Scientist: A loop serine stands out on Snaclec 3, from Sistrurus catenatus edwardsii: our starting antibody Fv is modelled hydrogen-bonding to both its backbone and its side chain.

Target: DCPSGWSSYEGHCYKPFNEPKNWDDAERFCLEQAKGGHLVSIESSEEADFVAQLVANNVRRGISYIWIGLRVQGEEKQCSTKWSDGSSVNYENWIEALSKTCLGLEQDTNHKWVNIYCGEINPFVCKA

Starting Fv: VH: QVQLVQSGAEVKKPGASVKVSCKASGYTFTDYLLHWVRQAPGQGLEWMGYINPEDGETKYHQNFKDRVTMTRDTSISTAYMELSRLRSDDTAVYYCARQLSSSPDYFAFMYWGQGTTVTVSS VL: DIVMSQSPSSLSASVGDRVTITCKSSQSDRDVIDYYIFVAWYQQKPGKSPKLLIYWNDKRASGVPDRFSGSGSGTDFTLTISSLQPEDFATYYCQQAYLSATFGQGTKLEIK

Here is the predicted structure of the unmutated complex.
Amino acid sequence: DCPSGWSSYEGHCYKPFNEPKNWDDAERFCLEQAKGGHLVSIESSEEADFVAQLVANNVRRGISYIWIGLRVQGEEKQCSTKWSDGSSVNYENWIEALSKTCLGLEQDTNHKWVNIYCGEINPFVCKA
Amino acid sequence: QVQLVQSGAEVKKPGASVKVSCKASGYTFTDYLLHWVRQAPGQGLEWMGYINPEDGETKYHQNFKDRVTMTRDTSISTAYMELSRLRSDDTAVYYCARQLSSSPDYFAFMYWGQGTTVTVSS
Amino acid sequence: DIVMSQSPSSLSASVGDRVTITCKSSQSDRDVIDYYIFVAWYQQKPGKSPKLLIYWNDKRASGVPDRFSGSGSGTDFTLTISSLQPEDFATYYCQQAYLSATFGQGTKLEIK
């Protein structure tokens, strides 16, 4: 059975938390809240629908993003550390989208996944 | 290096309008909401509203919504705040300010313009 | 709208003193699950733009000395200066900063 205040679905327990945290702090908080706790993984459209309903019932409509348990990891440098002439890359002029490596649900697009800077604070959903 | 550079001081008569500019540099202009905050002499800070430079969407504090217009020109990374039907109590320093965060939900202001003094006198 | 009630309105303190400034929100709507109150703190010296000290209640902004700390949750928030320095003479503002922007009235800190 799920801890008090958590919702059960298909053998797992879920709880949204409204206090905004950055991605790393939210992930750590989920582990602290329940054995085996993590930010939510979404592995099917049925699970996505369940999580979307849970969010709609528990997170304020004006909130832009909700963290989920996906980040781009193992990514090698998106840019070379050297220019083709061998000089070092010391000046950078990145499109900021390249540094948005954590994922969340976007409420305005019916909970489609979007890339977000991992340091931003957002509500989140834990799964255990 | 993030900078917000505002237009110079203005002296206006009651009933006139003023338009203050805020030129941004050192970051991607369209990624962050830009806010306007004013401060009357000897008084505290008063939030006026914001513009989202990406799409031009604005939100104004109720006290200003009938008289303020915020716009931007993304080609020169510049935001504008226009206040119409000026009154003597609109005399203040007007600041543009950028959020610390690119999130549209969190309004802590890390970067501030130098301020533009607007004096409204008969 | 949320009102941020800041106290005291002014205070005098000596170099080396521990100073606390408080900020209280008019709204504690965690019970209605609408939003949290997240507070930022600013320092402003005469003739200068405000400077962000603390964000997200207790996070120190880059370049801010360790003697500045923020704390609190719910509706009650504090800014603490653990050992007052002469350059800390300024006016301090709290600001509700989640989903809206509402400033407190300010606290003028005089060094004596």

Colleague: That is Ser64, and its partner is VH Asp105. Numbering is sequential along each chain, and residues without VH or VL belong to the target. However plausible they seem, all these structures and binding effects are computed, not measured.

Scientist: What does VH S102Y do in CDR-H3?

Colleague: It is predicted to be strongly deleterious. VH Ser102 rests against Tyr117 and hydrogen-bonds to Glu120, whereas the mutant has no reliable pose. Perhaps this arrangement cannot accommodate a bulky ring.

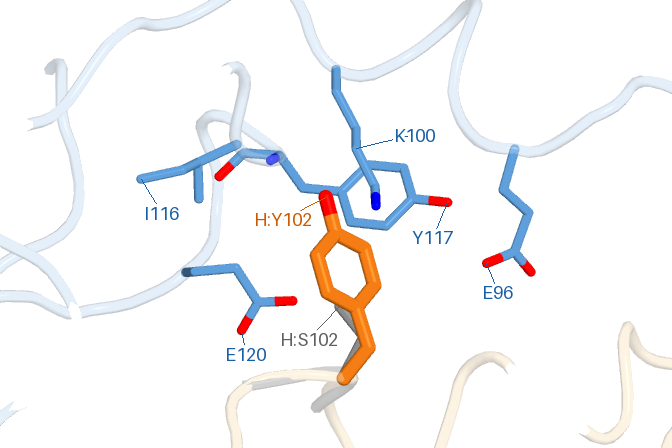
VH S102Y laid onto the parent's pose, with the old side chain gray, the new one orange, and target residues including Tyr117 and Glu120 blue. Throughout, dashed lines are the polar contacts of just the one model drawn; only those that persist from model to model count as bonds in the text.

Scientist: And VL Y98H, in CDR-L3?

Colleague: It is predicted to be neutral, so the parent stays. Tyrosine lies against Ile63, while histidine only grazes Gly62. A new contact between VL Asp34 and Arg60 may compensate.

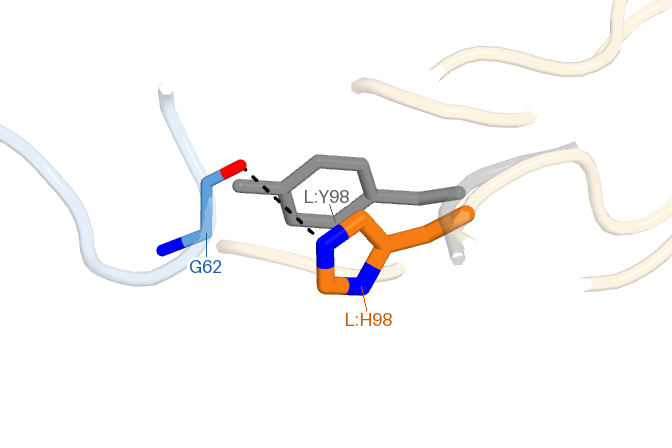
VL Y98H near target Gly62, with the parent laid onto the new pose.

Scientist: What about VH D105T, in CDR-H3?

Colleague: It ranks far lower and cannot be placed with confidence. Threonine's short, branched side chain probably cannot reproduce the aspartate's hydrogen bonds to Ser64.

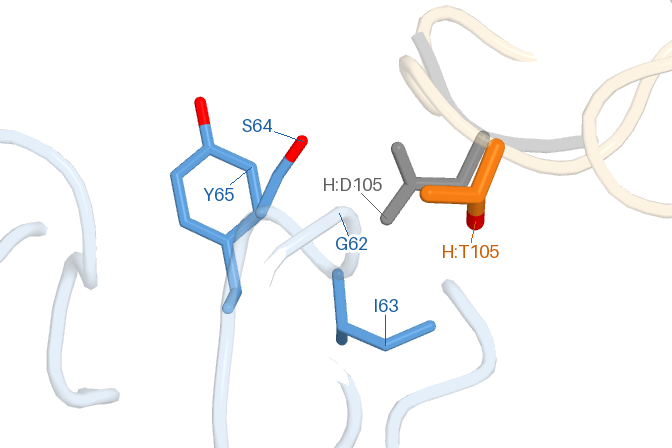
VH D105T on the parent's pose, near target Ile63 and Ser64.

Scientist: How does VL L99I fare in CDR-L3?

Colleague: It ranks about level and is not kept. Leucine just brushes Gly62, while isoleucine meets Arg60 and Ile63 in a shifted pose. VH Ser102 loses its backbone hydrogen bond to Glu120, so gains and losses may cancel.

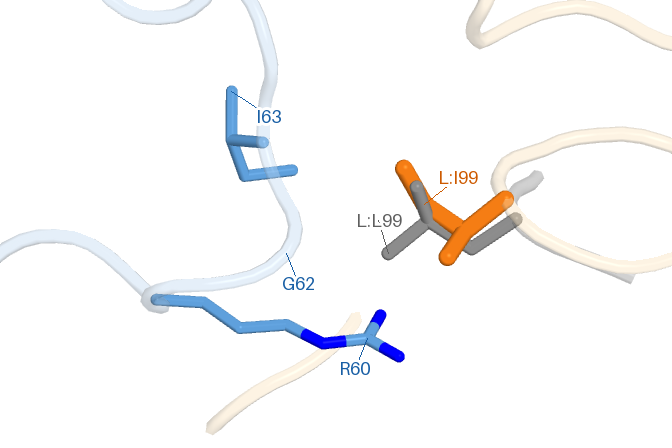
VL L99I with target Arg60, Gly62 and Ile63.

Scientist: What happens with VH D105N?

Colleague: It is a poorer predicted binder, with no dependable pose. Asparagine is close to aspartate in shape, which suggests that the bonds to Ser64 benefit from the carboxylate's charge or its acceptor oxygens.

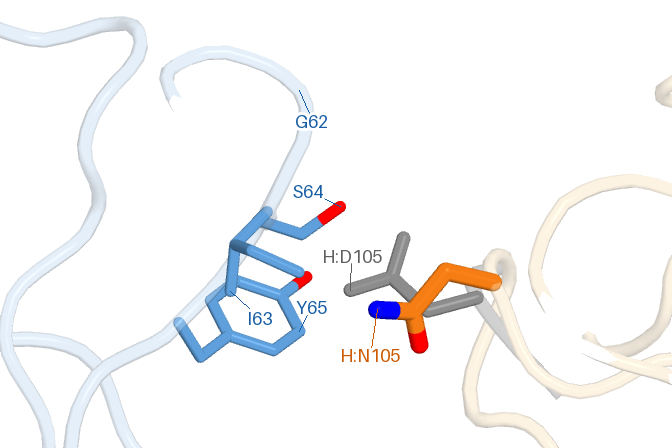
VH D105N on the parent's pose, beside target Ser64 and Tyr65.

Scientist: And VH D105G?

Colleague: It is predicted to destabilize the complex greatly, and its placement is uncertain. Glycine offers Ser64 no side chain and may also loosen CDR-H3.

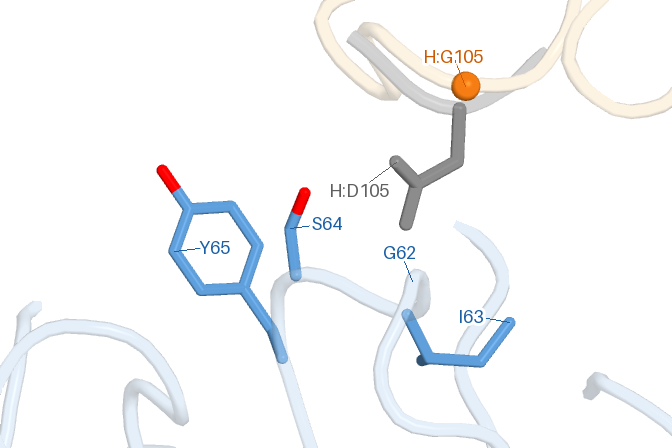
VH D105G on the parent's pose, with target Gly62 through Tyr65.

Scientist: How about VL Y98L?

Colleague: It is predicted to be beneficial, and this mutant becomes the parent. Leucine keeps the Ile63 contact and adds Arg60. The pose shifts: VH Ser102 gives up its hydrogen bonds to Glu120, but VH Ser101 meets Ile121, VH Ser103 meets Glu120, and VH Tyr106 meets Pro20. The gain may owe as much to this reseating as to leucine's own packing.

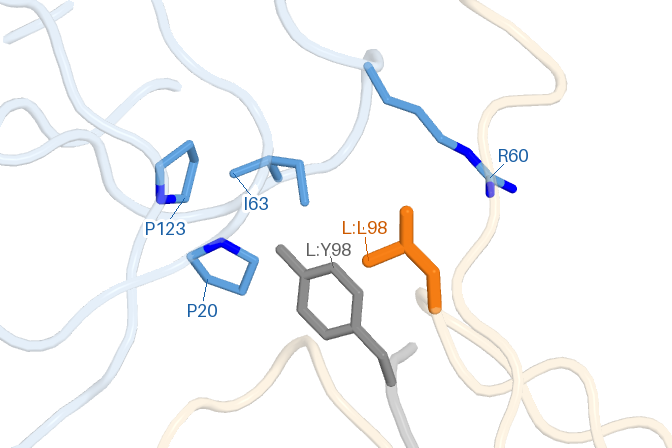
VL Y98L among target Pro20, Arg60, Ile63 and Pro123.

Scientist: What does VH D105Y do on that parent?

Colleague: It is predicted to be very harmful. The parent's aspartate still bonds to Ser64 and now touches Ile63 too. The mutant yields no trustworthy pose, plausibly because a large ring cannot fit this close polar contact.

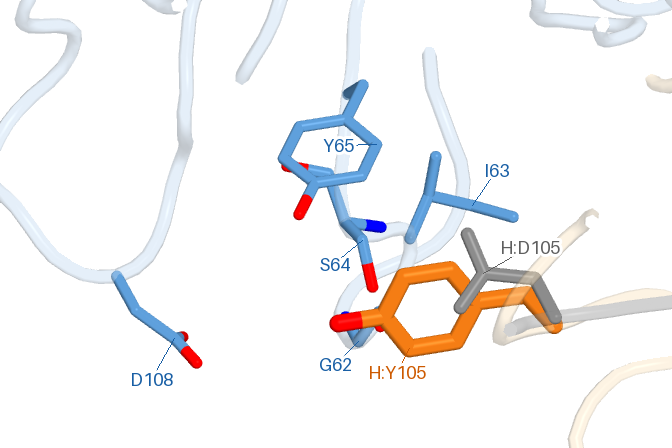
VH D105Y on the parent's pose, near target Ile63, Ser64 and Asp108.

Scientist: And VL L98E?

Colleague: It ranks lower. Glutamate forms a salt bridge with Arg60 but forfeits leucine's packing against Arg60 and Ile63. The charge pair apparently does not repay the lost nonpolar contact.

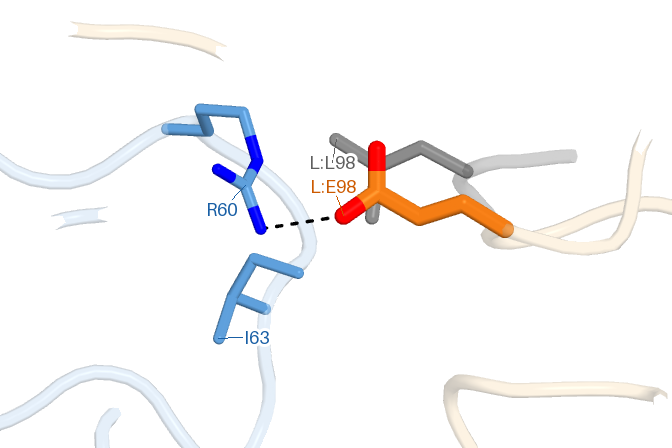
VL L98E with target Arg60 and Ile63.

Scientist: What about VL L99G?

Colleague: It is predicted to be deleterious. In this parent, leucine lies against Arg60, Gly62 and Ile63, while glycine holds no lasting contact. VL Ile33 and VL Tyr36 lose contacts too, so the cost may extend into CDR-L1.

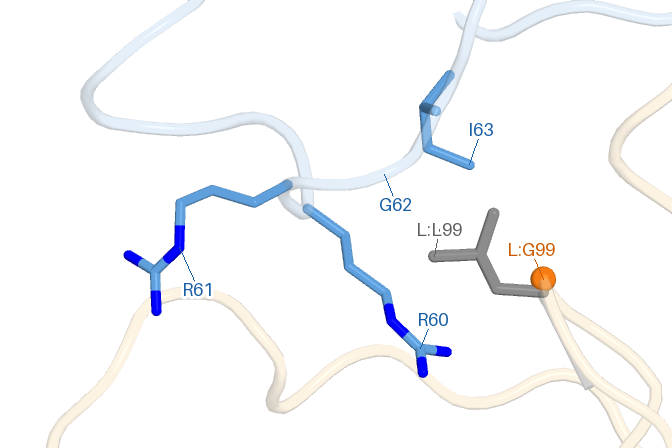
VL L99G beside target Arg60 through Ile63.

Scientist: Within CDR-L1, how does VL Y36S fare?

Colleague: It is a poorer predicted binder. Tyrosine leans on Asn18 and makes a backbone hydrogen bond to Arg60. Serine keeps neither, and the pose moves, suggesting that the ring helps position this loop.

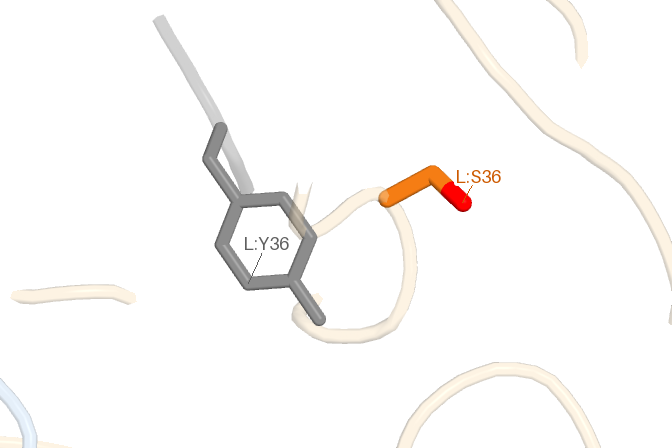
VL Y36S with the parent laid onto the new pose and no target residue close enough to draw.

Scientist: And VL I33Y, in the same loop?

Colleague: It is predicted to destabilize the complex. Isoleucine sits against Asn58 and Val59, whereas tyrosine contacts Arg60 in an altered pose. VL Tyr36 loses Asn18 and VH Ser101 loses Ile121, so the added bulk may unseat the binder.

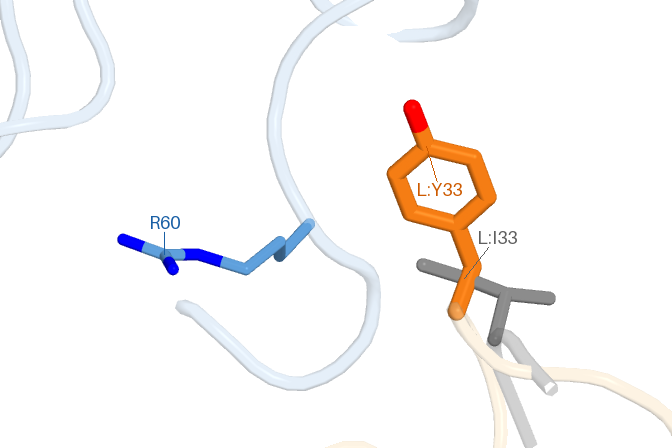
VL I33Y near target Arg60, with the parent laid onto the new pose.

Scientist: What does VH S102Y do with VL Leu98 present?

Colleague: It ranks higher and is carried forward. Here serine only skims Glu120, while tyrosine packs against Tyr117 and forms a backbone-to-backbone hydrogen bond with Ile121. VH Tyr106 also gains Pro123. Only VL Y98L separates this parent from the one where the same mutation ranks far lower. Its shifted pose probably makes room for the ring and leaves serine little to lose.

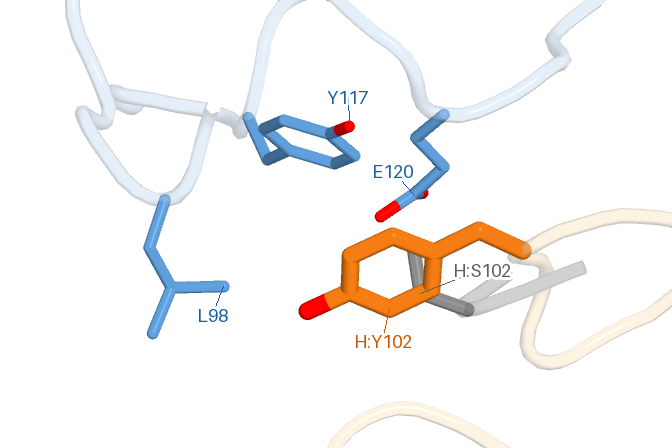
VH S102Y with target Leu98, Tyr117 and Glu120.

Scientist: How about VL V32D, in CDR-L1?

Colleague: It is predicted to be harmful. Neither residue touches the target consistently, so direct contacts do not explain it. The pose shifts and VH residues 101 to 103 lose their contacts with Ile121, suggesting an indirect effect.

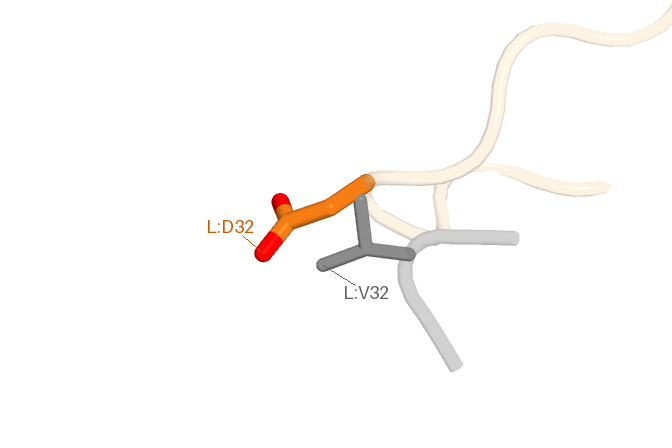
VL V32D, with no target residue near enough to show.

Scientist: And VH D105Q?

Colleague: It is a far poorer predicted binder, without a credible pose. Longer and uncharged, glutamine presumably cannot match the aspartate's fit against Ile63 and its bonds to Ser64.

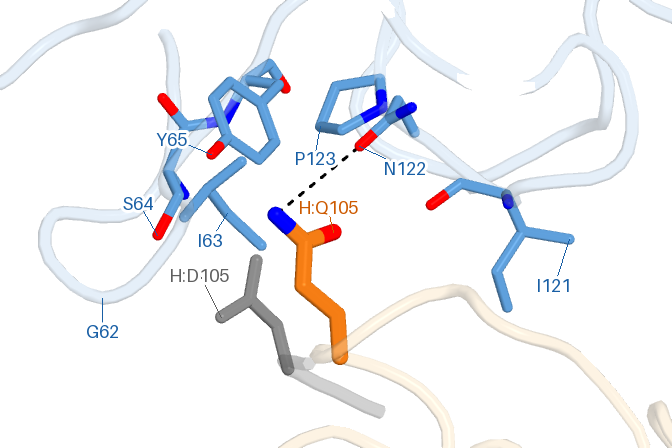
VH D105Q on the parent's pose, near target Ile63, Ser64 and Ile121.

Scientist: What does VL L99G do with VH Tyr102 present?

Colleague: It ranks lower here too. Leucine's contacts with Arg60 and Gly62 disappear, and although VL Leu98 picks up Arg60, that seems insufficient.

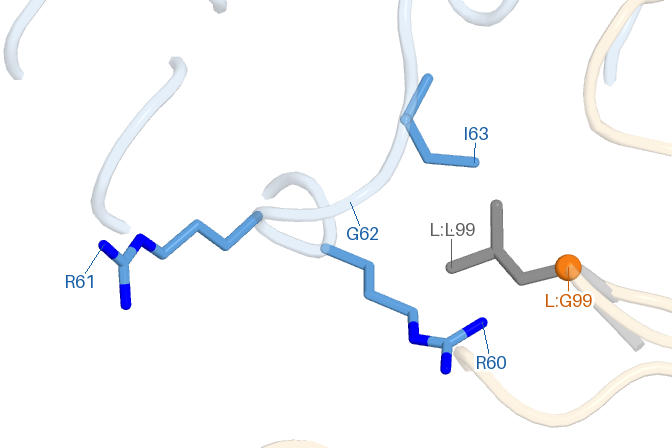
VL L99G with target Arg60, Arg61, Gly62 and Ile63.

Scientist: What about VH S101E, in CDR-H3?

Colleague: It is predicted to be helpful and is kept. Serine and glutamate both contact Ile121, so the benefit may arise elsewhere. VH Tyr106 gains a hydrogen bond to the Asn18 backbone, and VL Asp34 gains a backbone hydrogen bond to Arg60 and a salt bridge with Arg61, although VH Tyr102 loses Tyr117.

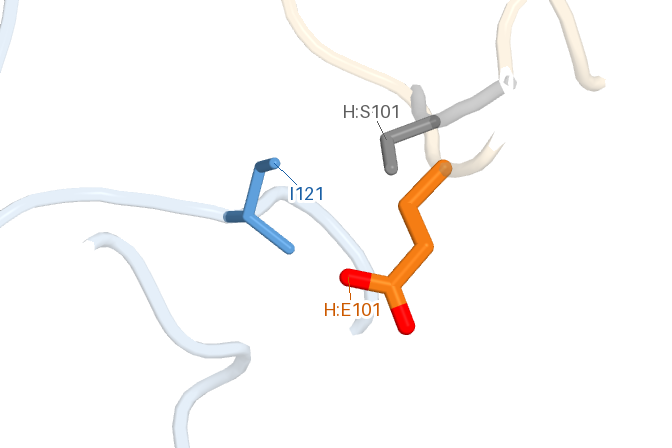
VH S101E beside target Ile121.

Scientist: Which design ranks highest overall?

Colleague: The one carrying VH S101E/S102Y and VL Y98L. It ranks far above the start, and its interface is predicted with confidence.

Its sequence: VH: QVQLVQSGAEVKKPGASVKVSCKASGYTFTDYLLHWVRQAPGQGLEWMGYINPEDGETKYHQNFKDRVTMTRDTSISTAYMELSRLRSDDTAVYYCARQLEYSPDYFAFMYWGQGTTVTVSS VL: DIVMSQSPSSLSASVGDRVTITCKSSQSDRDVIDYYIFVAWYQQKPGKSPKLLIYWNDKRASGVPDRFSGSGSGTDFTLTISSLQPEDFATYYCQQALLSATFGQGTKLEIK

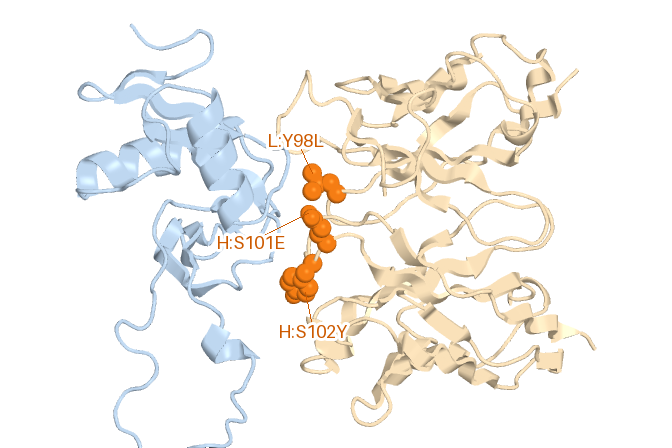
The whole final complex, with the target pale blue, the binder pale orange, and the VH S101E/S102Y and VL Y98L side chains as orange spheres.

Scientist: So what does this target want from a binder?

Colleague: Above all, the predictions favor aspartate at VH 105, bonded to Ser64. Every substitute tried ranks lower, with asparagine costing least. Nearby, they favor VH Glu101 and, given VL Leu98, VH Tyr102 along Glu120 and Ile121. The rings of VH Tyr106 and VL Trp56 cover Pro20 and Ile121, and VL Asp34 and VL Lys59 pair with Arg61 and Glu19 respectively, though no mutant tests those positions.

For the target's Arg60 to Ile63 loop, the predictions favor aliphatic side chains at VL 98 and 99, supported by VL Ile33 against Asn58 and VL Tyr36 against Asn18. They disfavor trimming VL 36 or 99 to a small residue, putting tyrosine at VL 33, and placing an acid at VL 32 or 98, even where it gains a salt bridge.